# Side-chain swaps in an antibody Fv against an ASCH domain-containing protein

The target, an ASCH domain-containing protein from Acidobacteriota: MSTLPFDLFWAWLRQHPNCVQRVGTPKGALYDDDDLHWHLGEDGPRMVVQLIRGKRVVGEVVVDPEEITYVESLGEEQEGEHLFEAIKETKSRRLAAYYFVVAHGMVDEEEPSPPHGAVH

The starting Fv, numbered sequentially along each of VH and VL: VH: QVQLVQSGAEVKKPGASVKVSCRASGYTFTDYGISWVRQAPGQGLEWMGWIDPEDGDTDYSQKLQGRVTMTTDTSTNTVYMELRTLQSDDTAVYYCARSGYYYTSSSEQFGMDVWGQGTTVTVSS VL: DVVMTQSPLSLPVTLGQPASISCRSSQSIPKKLAWGSLNWFQQGPGQSPRRLIYKISNRDSGVPDRFSGSGSGTDFTLKISRVEAEDVGVYYCMQTMQFPFTFGGGTKVEIK

This is the structural model for those sequences.
Amino acid sequence: MSTLPFDLFWAWLRQHPNCVQRVGTPKGALYDDDDLHWHLGEDGPRMVVQLIRGKRVVGEVVVDPEEITYVESLGEEQEGEHLFEAIKETKSRRLAAYYFVVAHGMVDEEEPSPPHGAVH
Amino acid sequence: QVQLVQSGAEVKKPGASVKVSCRASGYTFTDYGISWVRQAPGQGLEWMGWIDPEDGDTDYSQKLQGRVTMTTDTSTNTVYMELRTLQSDDTAVYYCARSGYYYTSSSEQFGMDVWGQGTTVTVSS
Amino acid sequence: DVVMTQSPLSLPVTLGQPASISCRSSQSIPKKLAWGSLNWFQQGPGQSPRRLIYKISNRDSGVPDRFSGSGSGTDFTLKISRVEAEDVGVYYCMQTMQFPFTFGGGTKVEIK
Repeated sequence: MSTLPFDLFWAWLRQHPNCVQRVGTPKGALYDDDDLHWHLGEDGPRMVVQLIRGKRVVGEVVVDPEEITYVESLGEEQEGEHLFEAIKETKSRRLAAYYFVVAHGMVDEEEPSPPHGAVH
Repeated sequence: QVQLVQSGAEVKKPGASVKVSCRASGYTFTDYGISWVRQAPGQGLEWMGWIDPEDGDTDYSQKLQGRVTMTTDTSTNTVYMELRTLQSDDTAVYYCARSGYYYTSSSEQFGMDVWGQGTTVTVSS
Repeated sequence: DVVMTQSPLSLPVTLGQPASISCRSSQSIPKKLAWGSLNWFQQGPGQSPRRLIYKISNRDSGVPDRFSGSGSGTDFTLKISRVEAEDVGVYYCMQTMQFPFTFGGGTKVEIK
């Protein structure tokens, strides 16, 4: 279990949108499917995750960076799927504000790790 | 001792409203949300909605959207659930349950770990 | 909505025998999600529900160790290693991964 800054996590996701499989909040989640693709966008201070079918946005999660202190990597949930949680932490309290299921783990920018199964 | 105590049974006619209270004690009221769950006679459990007493944020099941309102009173540590335009199929036992918002390494967000005793609402013509 | 499907709906059990209740979700439920993810409740006759298990396999305080939860992905199981008379009631699984929180349809455990 490791933590990383949200800025780094977000930048990585934007460069790898095809790895996103799910983005969730308590209010709901966006689920990947064969005919969908992901767009992670910024419009000023507004950060959004959009799920797109063809040219139409069919789902959206607004990401509020003020609700995120750091991202926690919770590791592999099942083969090739990794769970990340965006955590708001104040004093002695923690809140998971968003979660992300990603097809494979992030490569640490300071210690890059290639996917193990794909290399063998 | 963490405790949720609900108001007493209600008998209502179709078209009326009911407001059920849930008073919390034994913990910091604004640290935990409250979910409402109902159970029709002989049926399973149905989640109705959730309220965060810290900021009043709510989320209601789509089935009940427009008919349900949840509010809090932090001076009395009480959550209220109001269901309007009652019909006979709203006859049920209504439960409040503590449904966290914050967590620690040994606890969970949104667990329903403590339940009220239930409030029977009967809607009959 | 995340649909939770329980089986069996009715489970007659002889005292002292094991019982197993299945719960299946329409979406994968992450095991480590902070939101409590998959829970099990027990409701005795005329009583409020009582949480037995949270986060798939963690027993609540005061829950006997004959109760155990397991599973991953979309398939989850509650086991009672040796049923006692006080275990009579209806058991529900529930997901807290997202609103609306949804329960399984219930499994009625009864003796005989």

All structures and binding outcomes here are computed; none is measured.

## VH Asp59Val, VL Ser28Gln

We put valine in place of VH Asp59, which grazes target Lys27, and glutamine in place of VL Ser28, whose backbone hydrogen-bonds to target Arg22. True or false: this strengthens predicted binding.

False; it weakens, so the start remains our working design. Both contacts survive, but VH Tyr102 and Tyr103 each lose some packing. Removing a negative charge near a lysine may contribute.

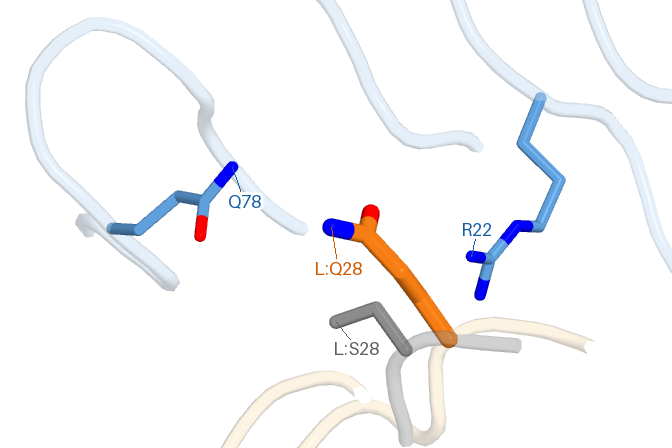
Glutamine in place of VL Ser28 near target Arg22 and Gln78, with the old side chain gray, the new orange and the target blue. Throughout, dashed lines are the polar contacts of just the one model drawn; the description keeps to bonds found in a majority of the models.

## VH Tyr101Phe, VL Gln27Arg, Leu33Arg, Trp35Ser

Phenylalanine goes in place of VH Tyr101, which rests on target Leu95. In CDR-L1, arginines replace Gln27 and Leu33, which touch target Tyr31 and Tyr99 respectively. Serine replaces VL Trp35, which covers target Thr25, Pro26, Ala96 and Tyr99. What happens to the modelled complex's strength?

It falls sharply. VL Arg33 gains a salt bridge to target Glu85, but VL Ser35 holds nothing. Losing the broad tryptophan ring is the likeliest cause.

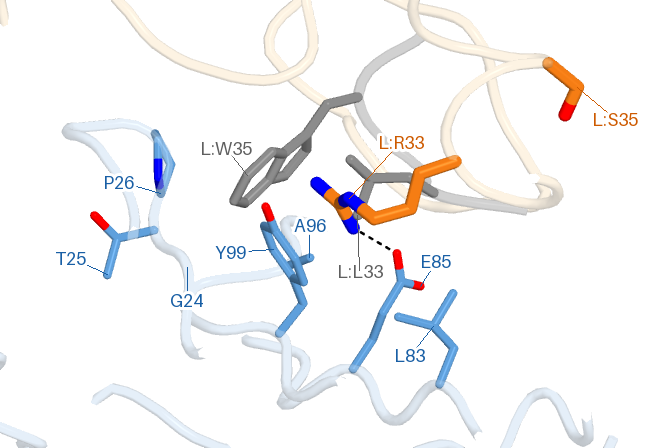
VL Leu33Arg and Trp35Ser near target Pro26, Glu85, Ala96 and Tyr99.

## VH Tyr101Met, Tyr102Phe

In CDR-H3, try methionine in place of Tyr101 and phenylalanine in place of Tyr102. Both tyrosines touch target Leu95, the second also Arg93. Would you expect a looser hold?

No, the predicted hold is about the same. VH Met101 loses contact, while VH Phe102 lies against target Pro26 and Leu95. Neither hydroxyl seems essential.

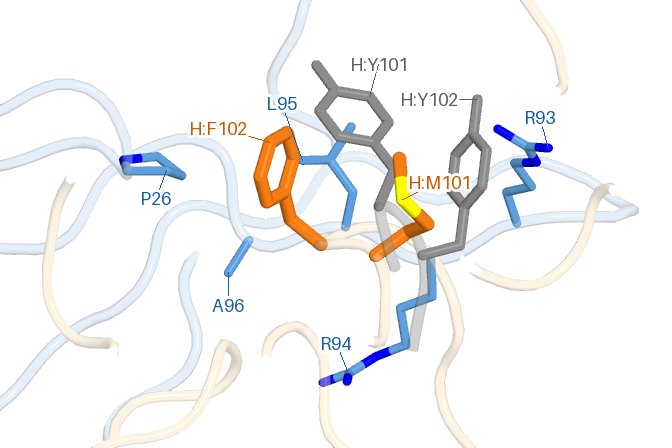
VH Tyr101Met and Tyr102Phe near target Pro26, Arg93 and Leu95.

## VH Tyr101Pro, VL Pro30Leu

Now comes proline in place of VH Tyr101, still on target Leu95, and leucine in place of VL Pro30, which touches only target Glu77. Is predicted binding lower or higher?

Higher, and this mutant becomes the working design. VL Leu30 reaches target Arg22, Glu77, Tyr99 and Val101, while VH Pro101 meets target Pro26 and Leu95. Both plausibly bury more nonpolar surface, so neither gets sole credit.

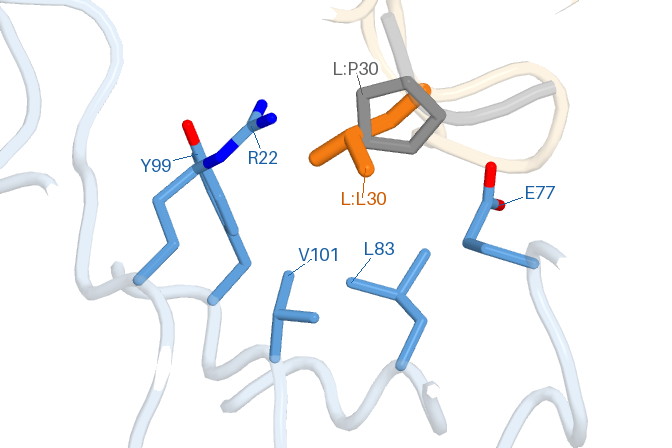
VL Pro30Leu among target Arg22, Glu77, Tyr99 and Val101.

## VH Gln109Arg, VL Phe99Leu

Take arginine in place of VH Gln109, now without a stable contact, and leucine in place of CDR-L3's Phe99, which lies on the target's Pro26–Lys27 loop. True or false: computed binding improves.

False; it weakens. VH Arg109 finds no partner. VL Leu99 keeps a backbone hydrogen bond to target Pro26 but loses the packing, suggesting that this loop suits a flat ring.

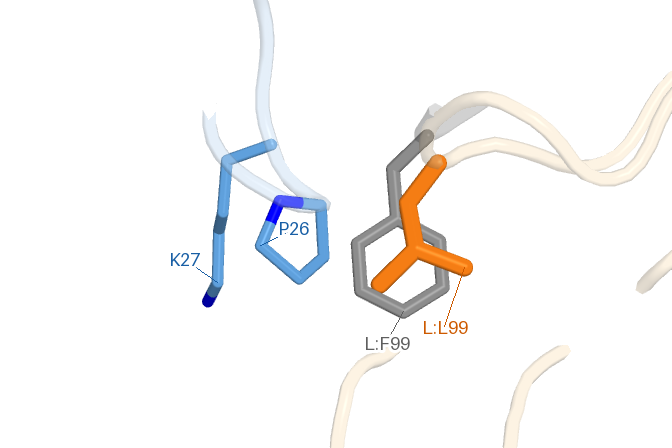
VL Phe99Leu beside target Pro26 and Lys27.

## VH Glu54Tyr, VL Lys32Asn

We put tyrosine in place of CDR-H2's Glu54, salt-bridged to target Arg93, and asparagine in place of VL Lys32, which hydrogen-bonds to target Leu74, Glu76 and Glu77. What does this do to predicted strength?

Nothing notable, and the working design stays. VH Tyr54 leans on target Arg93 without the salt bridge, and VL Asn32 bonds only to target Glu77. Gains and losses may cancel.

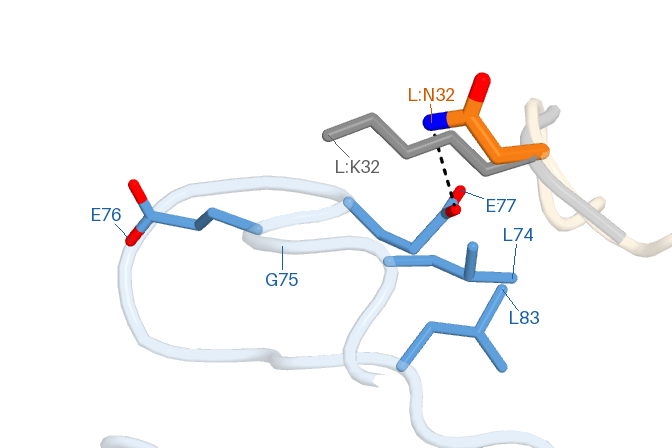
VL Lys32Asn near target Leu74, Glu76 and Glu77.

## VH Glu54Tyr, Tyr103Thr, Gln109Arg, VL Lys32Asn

Repeat those two swaps, adding arginine in place of the idle VH Gln109 and threonine in place of VH Tyr103, which lies along target Arg94 and Leu95 and bonds to the former's backbone. Would you expect the hold to loosen?

No, it is predicted to tighten, and all four swaps are carried forward. VH Thr103 only brushes target Ser92, but VH Tyr102 takes over the backbone bond. VH Arg109 now rests on target Leu95 and bonds to Ala96's backbone. Since the repeated pair was neutral alone, a resettled CDR-H3 probably explains the gain.

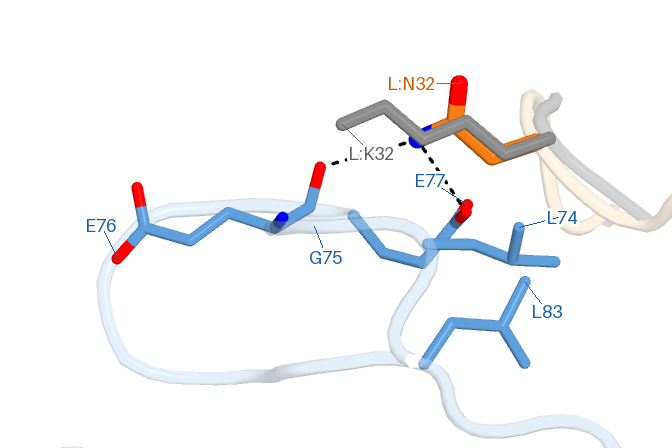
VL Lys32Asn, one of this mutant's swaps, near target Leu74, Glu76 and Glu77.

## VH Asp52His, Tyr54Val, VL Asn32Gly, Phe99Asn

Histidine goes in place of VH Asp52, salt-bridged to target Arg93, and valine in place of VH Tyr54, resting on that arginine. Glycine replaces VL Asn32, bonded to target Glu76 and Glu77, and asparagine replaces VL Phe99, on target Pro26 and Lys27. Is modelled binding lower or higher?

Much lower. The VH pair nearly lets go of target Arg93, VL Gly32 keeps only a backbone bond, and VL Asn99 loses the packing on target Pro26. Losses at three sites probably add up.

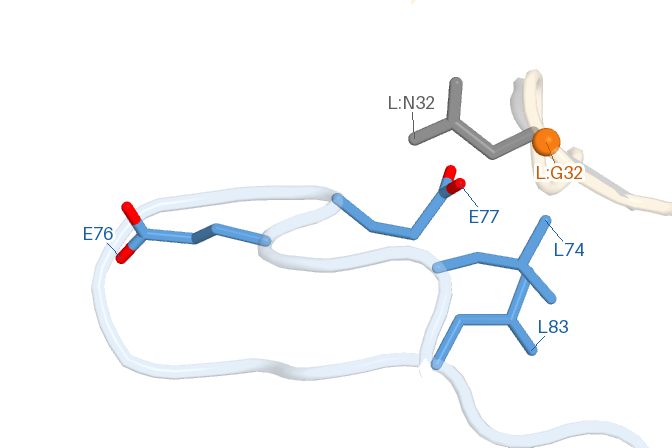
VL Asn32Gly near target Glu76 and Glu77.

## VH Ser99Gly, VL Met97Gln

Consider glycine in place of VH Ser99, which has no lasting target contact, and glutamine in place of VL Met97, which skims target Arg22, Tyr31, Tyr99 and their neighbours. True or false: predicted binding strengthens.

True, and we keep both. Neither position changes its own contacts, so these don't explain the gain. The effect may be indirect: VH Ser105 now meets target Arg94, and VL Ser28 adds a hydrogen bond to target Arg22.

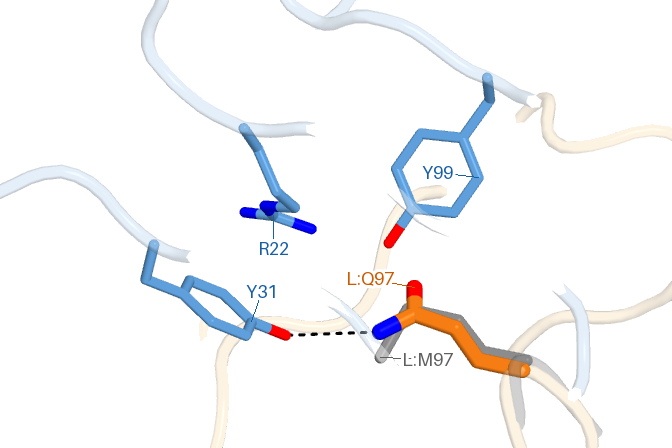
VL Met97Gln near target Arg22, Tyr31 and Tyr99.

## VL Leu30Ala, Leu33Ile

Try alanine in place of VL Leu30, nestled among target Arg22, Glu77, Tyr99 and Val101, and isoleucine in place of VL Leu33, on target Tyr99. What happens to the complex's computed strength?

It drops steeply. VL Ile33 keeps its partner, but VL Ala30 reaches only target Glu77. A methyl group likely leaves this hollow underfilled, although isoleucine's branching could also disturb the loop.

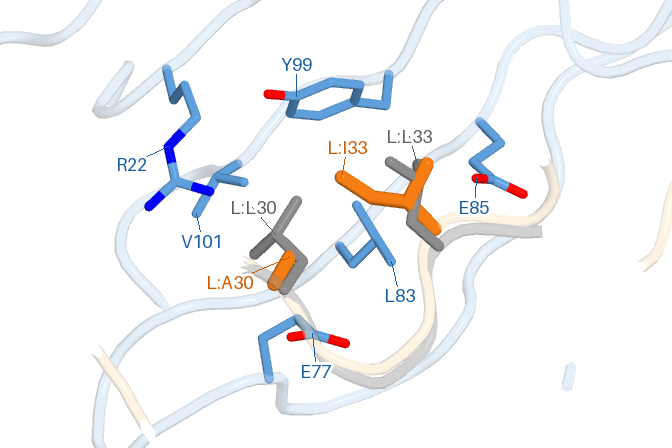
VL Leu30Ala and Leu33Ile near target Arg22, Glu77, Tyr99 and Val101.

## VH Ser105Asn, VL Leu30Tyr, Asn32Tyr, Ala34Lys

We put asparagine in place of VH Ser105, on target Arg94, and tyrosines in place of VL Leu30, in its hollow, and VL Asn32, bonded to target Glu77. Lysine replaces VL Ala34, whose backbone bonds to target Glu85. Would you expect a looser hold?

Yes, the model has it loosening. VL Tyr30 keeps leucine's partners, but VL Tyr32 loses a side-chain hydrogen bond. VL Lys34 forms salt bridges with target Glu72 and Glu85 yet sits close to target Arg94, where repulsion may offset them.

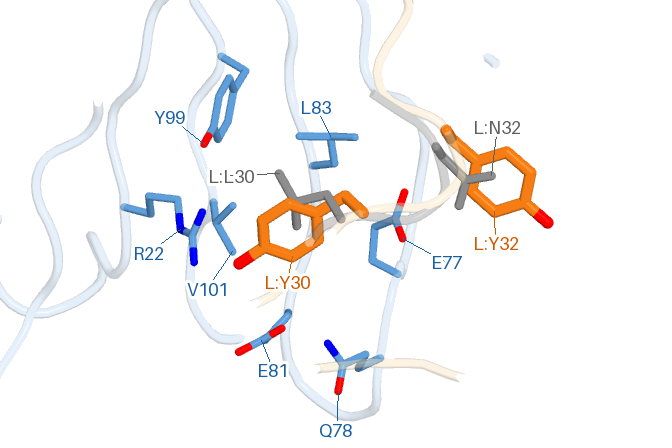
VL Leu30Tyr and Asn32Tyr near target Arg22, Glu77, Tyr99 and Val101.

## VH Arg109Gln, VL Asn32Lys

Two original residues return: glutamine in place of VH Arg109, on target Leu95, and lysine in place of VL Asn32, bonded to target Glu77. Is predicted binding lower or higher?

Lower. VH Gln109 bonds to target Ala96's backbone, and VL Lys32 to the backbone of target Leu74 and Glu76. Asparagine's side-chain bond to target Glu77 disappears, but the contacts give no clear explanation.

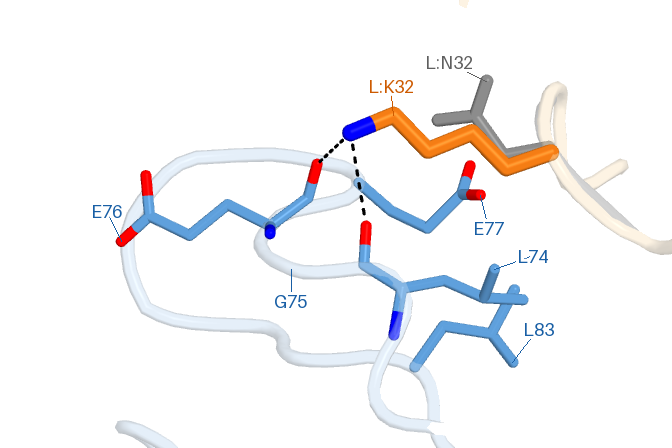
VL Asn32Lys near target Leu74, Glu76 and Glu77.

## VH Ser105Asn, VL Leu30Trp, Lys31Arg, Leu33Phe

Again asparagine goes in place of VH Ser105, on target Arg94. In VL, tryptophan replaces Leu30 in the hollow, arginine replaces Lys31, whose backbone bonds to target Glu77, and phenylalanine replaces Leu33, on target Tyr99. True or false: modelled binding improves.

False; it is far weaker. VL Trp30 lies against target Glu77, Glu81 and Leu83, abandoning Arg22, Tyr99 and Val101. VL Ser28 and position 31 lose their hydrogen bonds. The added bulk probably displaces CDR-L1.

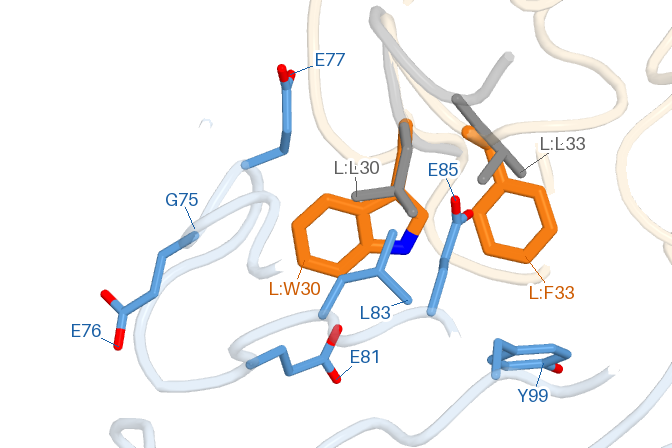
VL Leu30Trp and Leu33Phe near target Glu77, Glu81, Leu83 and Tyr99, with the old binder laid onto the new pose.

## VH Tyr54Gly, VL Gln97Met

Take glycine in place of VH Tyr54, on target Arg93, and methionine in place of VL Gln97, which only skims the target. What does this do to predicted strength?

Very little, so the working design stands. VH Gly54 scarcely reaches target Arg93, and VL Met97 skims the same residues as before. Neither replaced side chain looks critical, unless their effects cancel.

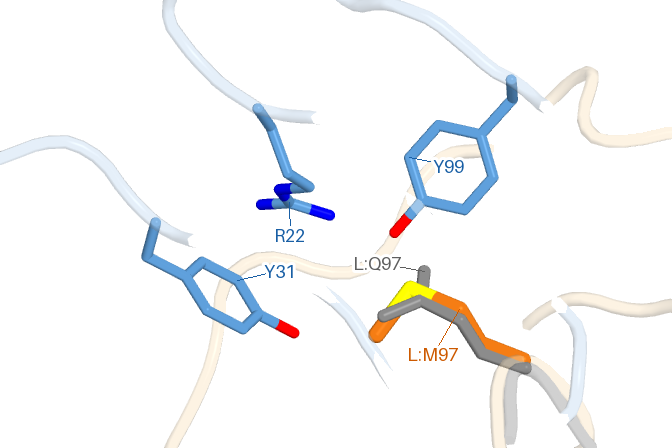
VL Gln97Met near target Arg22, Tyr31 and Tyr99.

## VH Ser105Gln, Arg109Trp

We put glutamine in place of VH Ser105, on target Arg94, and tryptophan in place of VH Arg109, on target Leu95. Would you expect the hold to loosen?

Yes, it is predicted to loosen. VH Gln105 trades target Arg94 for a hydrogen bond to target Glu72, while VH Trp109 still meets only target Leu95. The extra size apparently buys no useful packing.

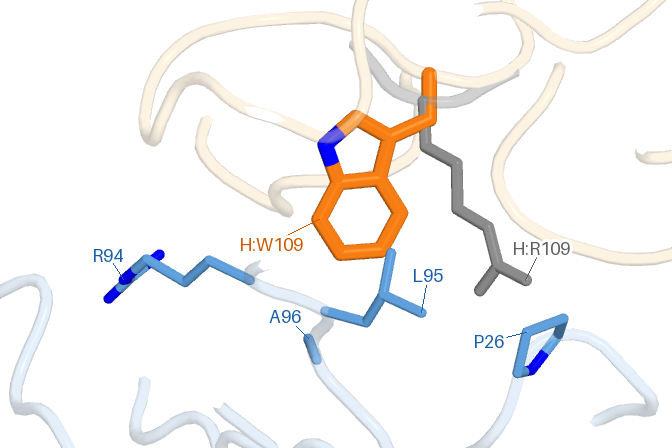
VH Arg109Trp near target Pro26, Arg94, Leu95 and Ala96.

## What this target wants

The best design carries VH Tyr54, Gly99, Pro101, Thr103 and Arg109 with VL Leu30, Asn32 and Gln97. It is predicted to bind far better than the start, with a confidently modelled interface.

Its sequence: VH: QVQLVQSGAEVKKPGASVKVSCRASGYTFTDYGISWVRQAPGQGLEWMGWIDPYDGDTDYSQKLQGRVTMTTDTSTNTVYMELRTLQSDDTAVYYCARGGPYTTSSSERFGMDVWGQGTTVTVSS VL: DVVMTQSPLSLPVTLGQPASISCRSSQSILKNLAWGSLNWFQQGPGQSPRRLIYKISNRDSGVPDRFSGSGSGTDFTLKISRVEAEDVGVYYCMQTQQFPFTFGGGTKVEIK

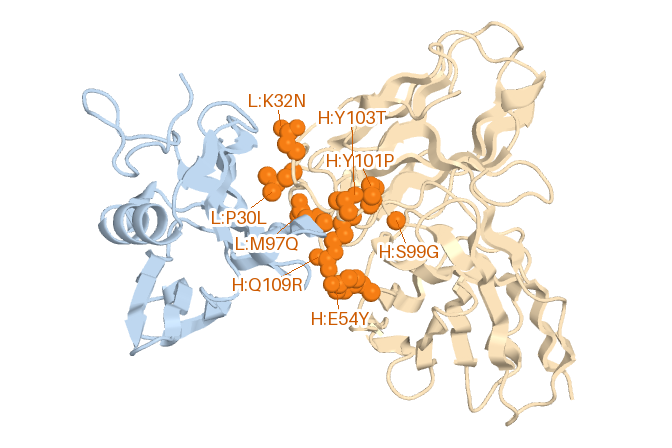
The final complex, with the target pale blue, the binder pale orange and side chains that differ from the start as orange spheres.

Because the swaps came in groups, each preference is an inference. In VL, the predictions favor a medium-sized hydrophobic residue at 30, with leucine fitting against target Arg22, Glu77, Tyr99 and Val101. They also favor keeping Leu33 on target Tyr99, a hydrogen-bonding Asn32 beside target Glu77, and the aromatic Trp35 and Phe99 around target Pro26.

In VH, they favor acidic Asp52 and Asp59 opposite target Arg93 and Lys27. Along the target's Arg93–Leu95 strand, they favor an aromatic residue at 102, a small Ser105 and Arg109. Position 54 appears tolerant.

The predictions discourage shrinking VL Trp35 or Phe99, putting tiny or bulky residues at VL 30, and adding charges for salt bridges without regard to nearby packing and like charges.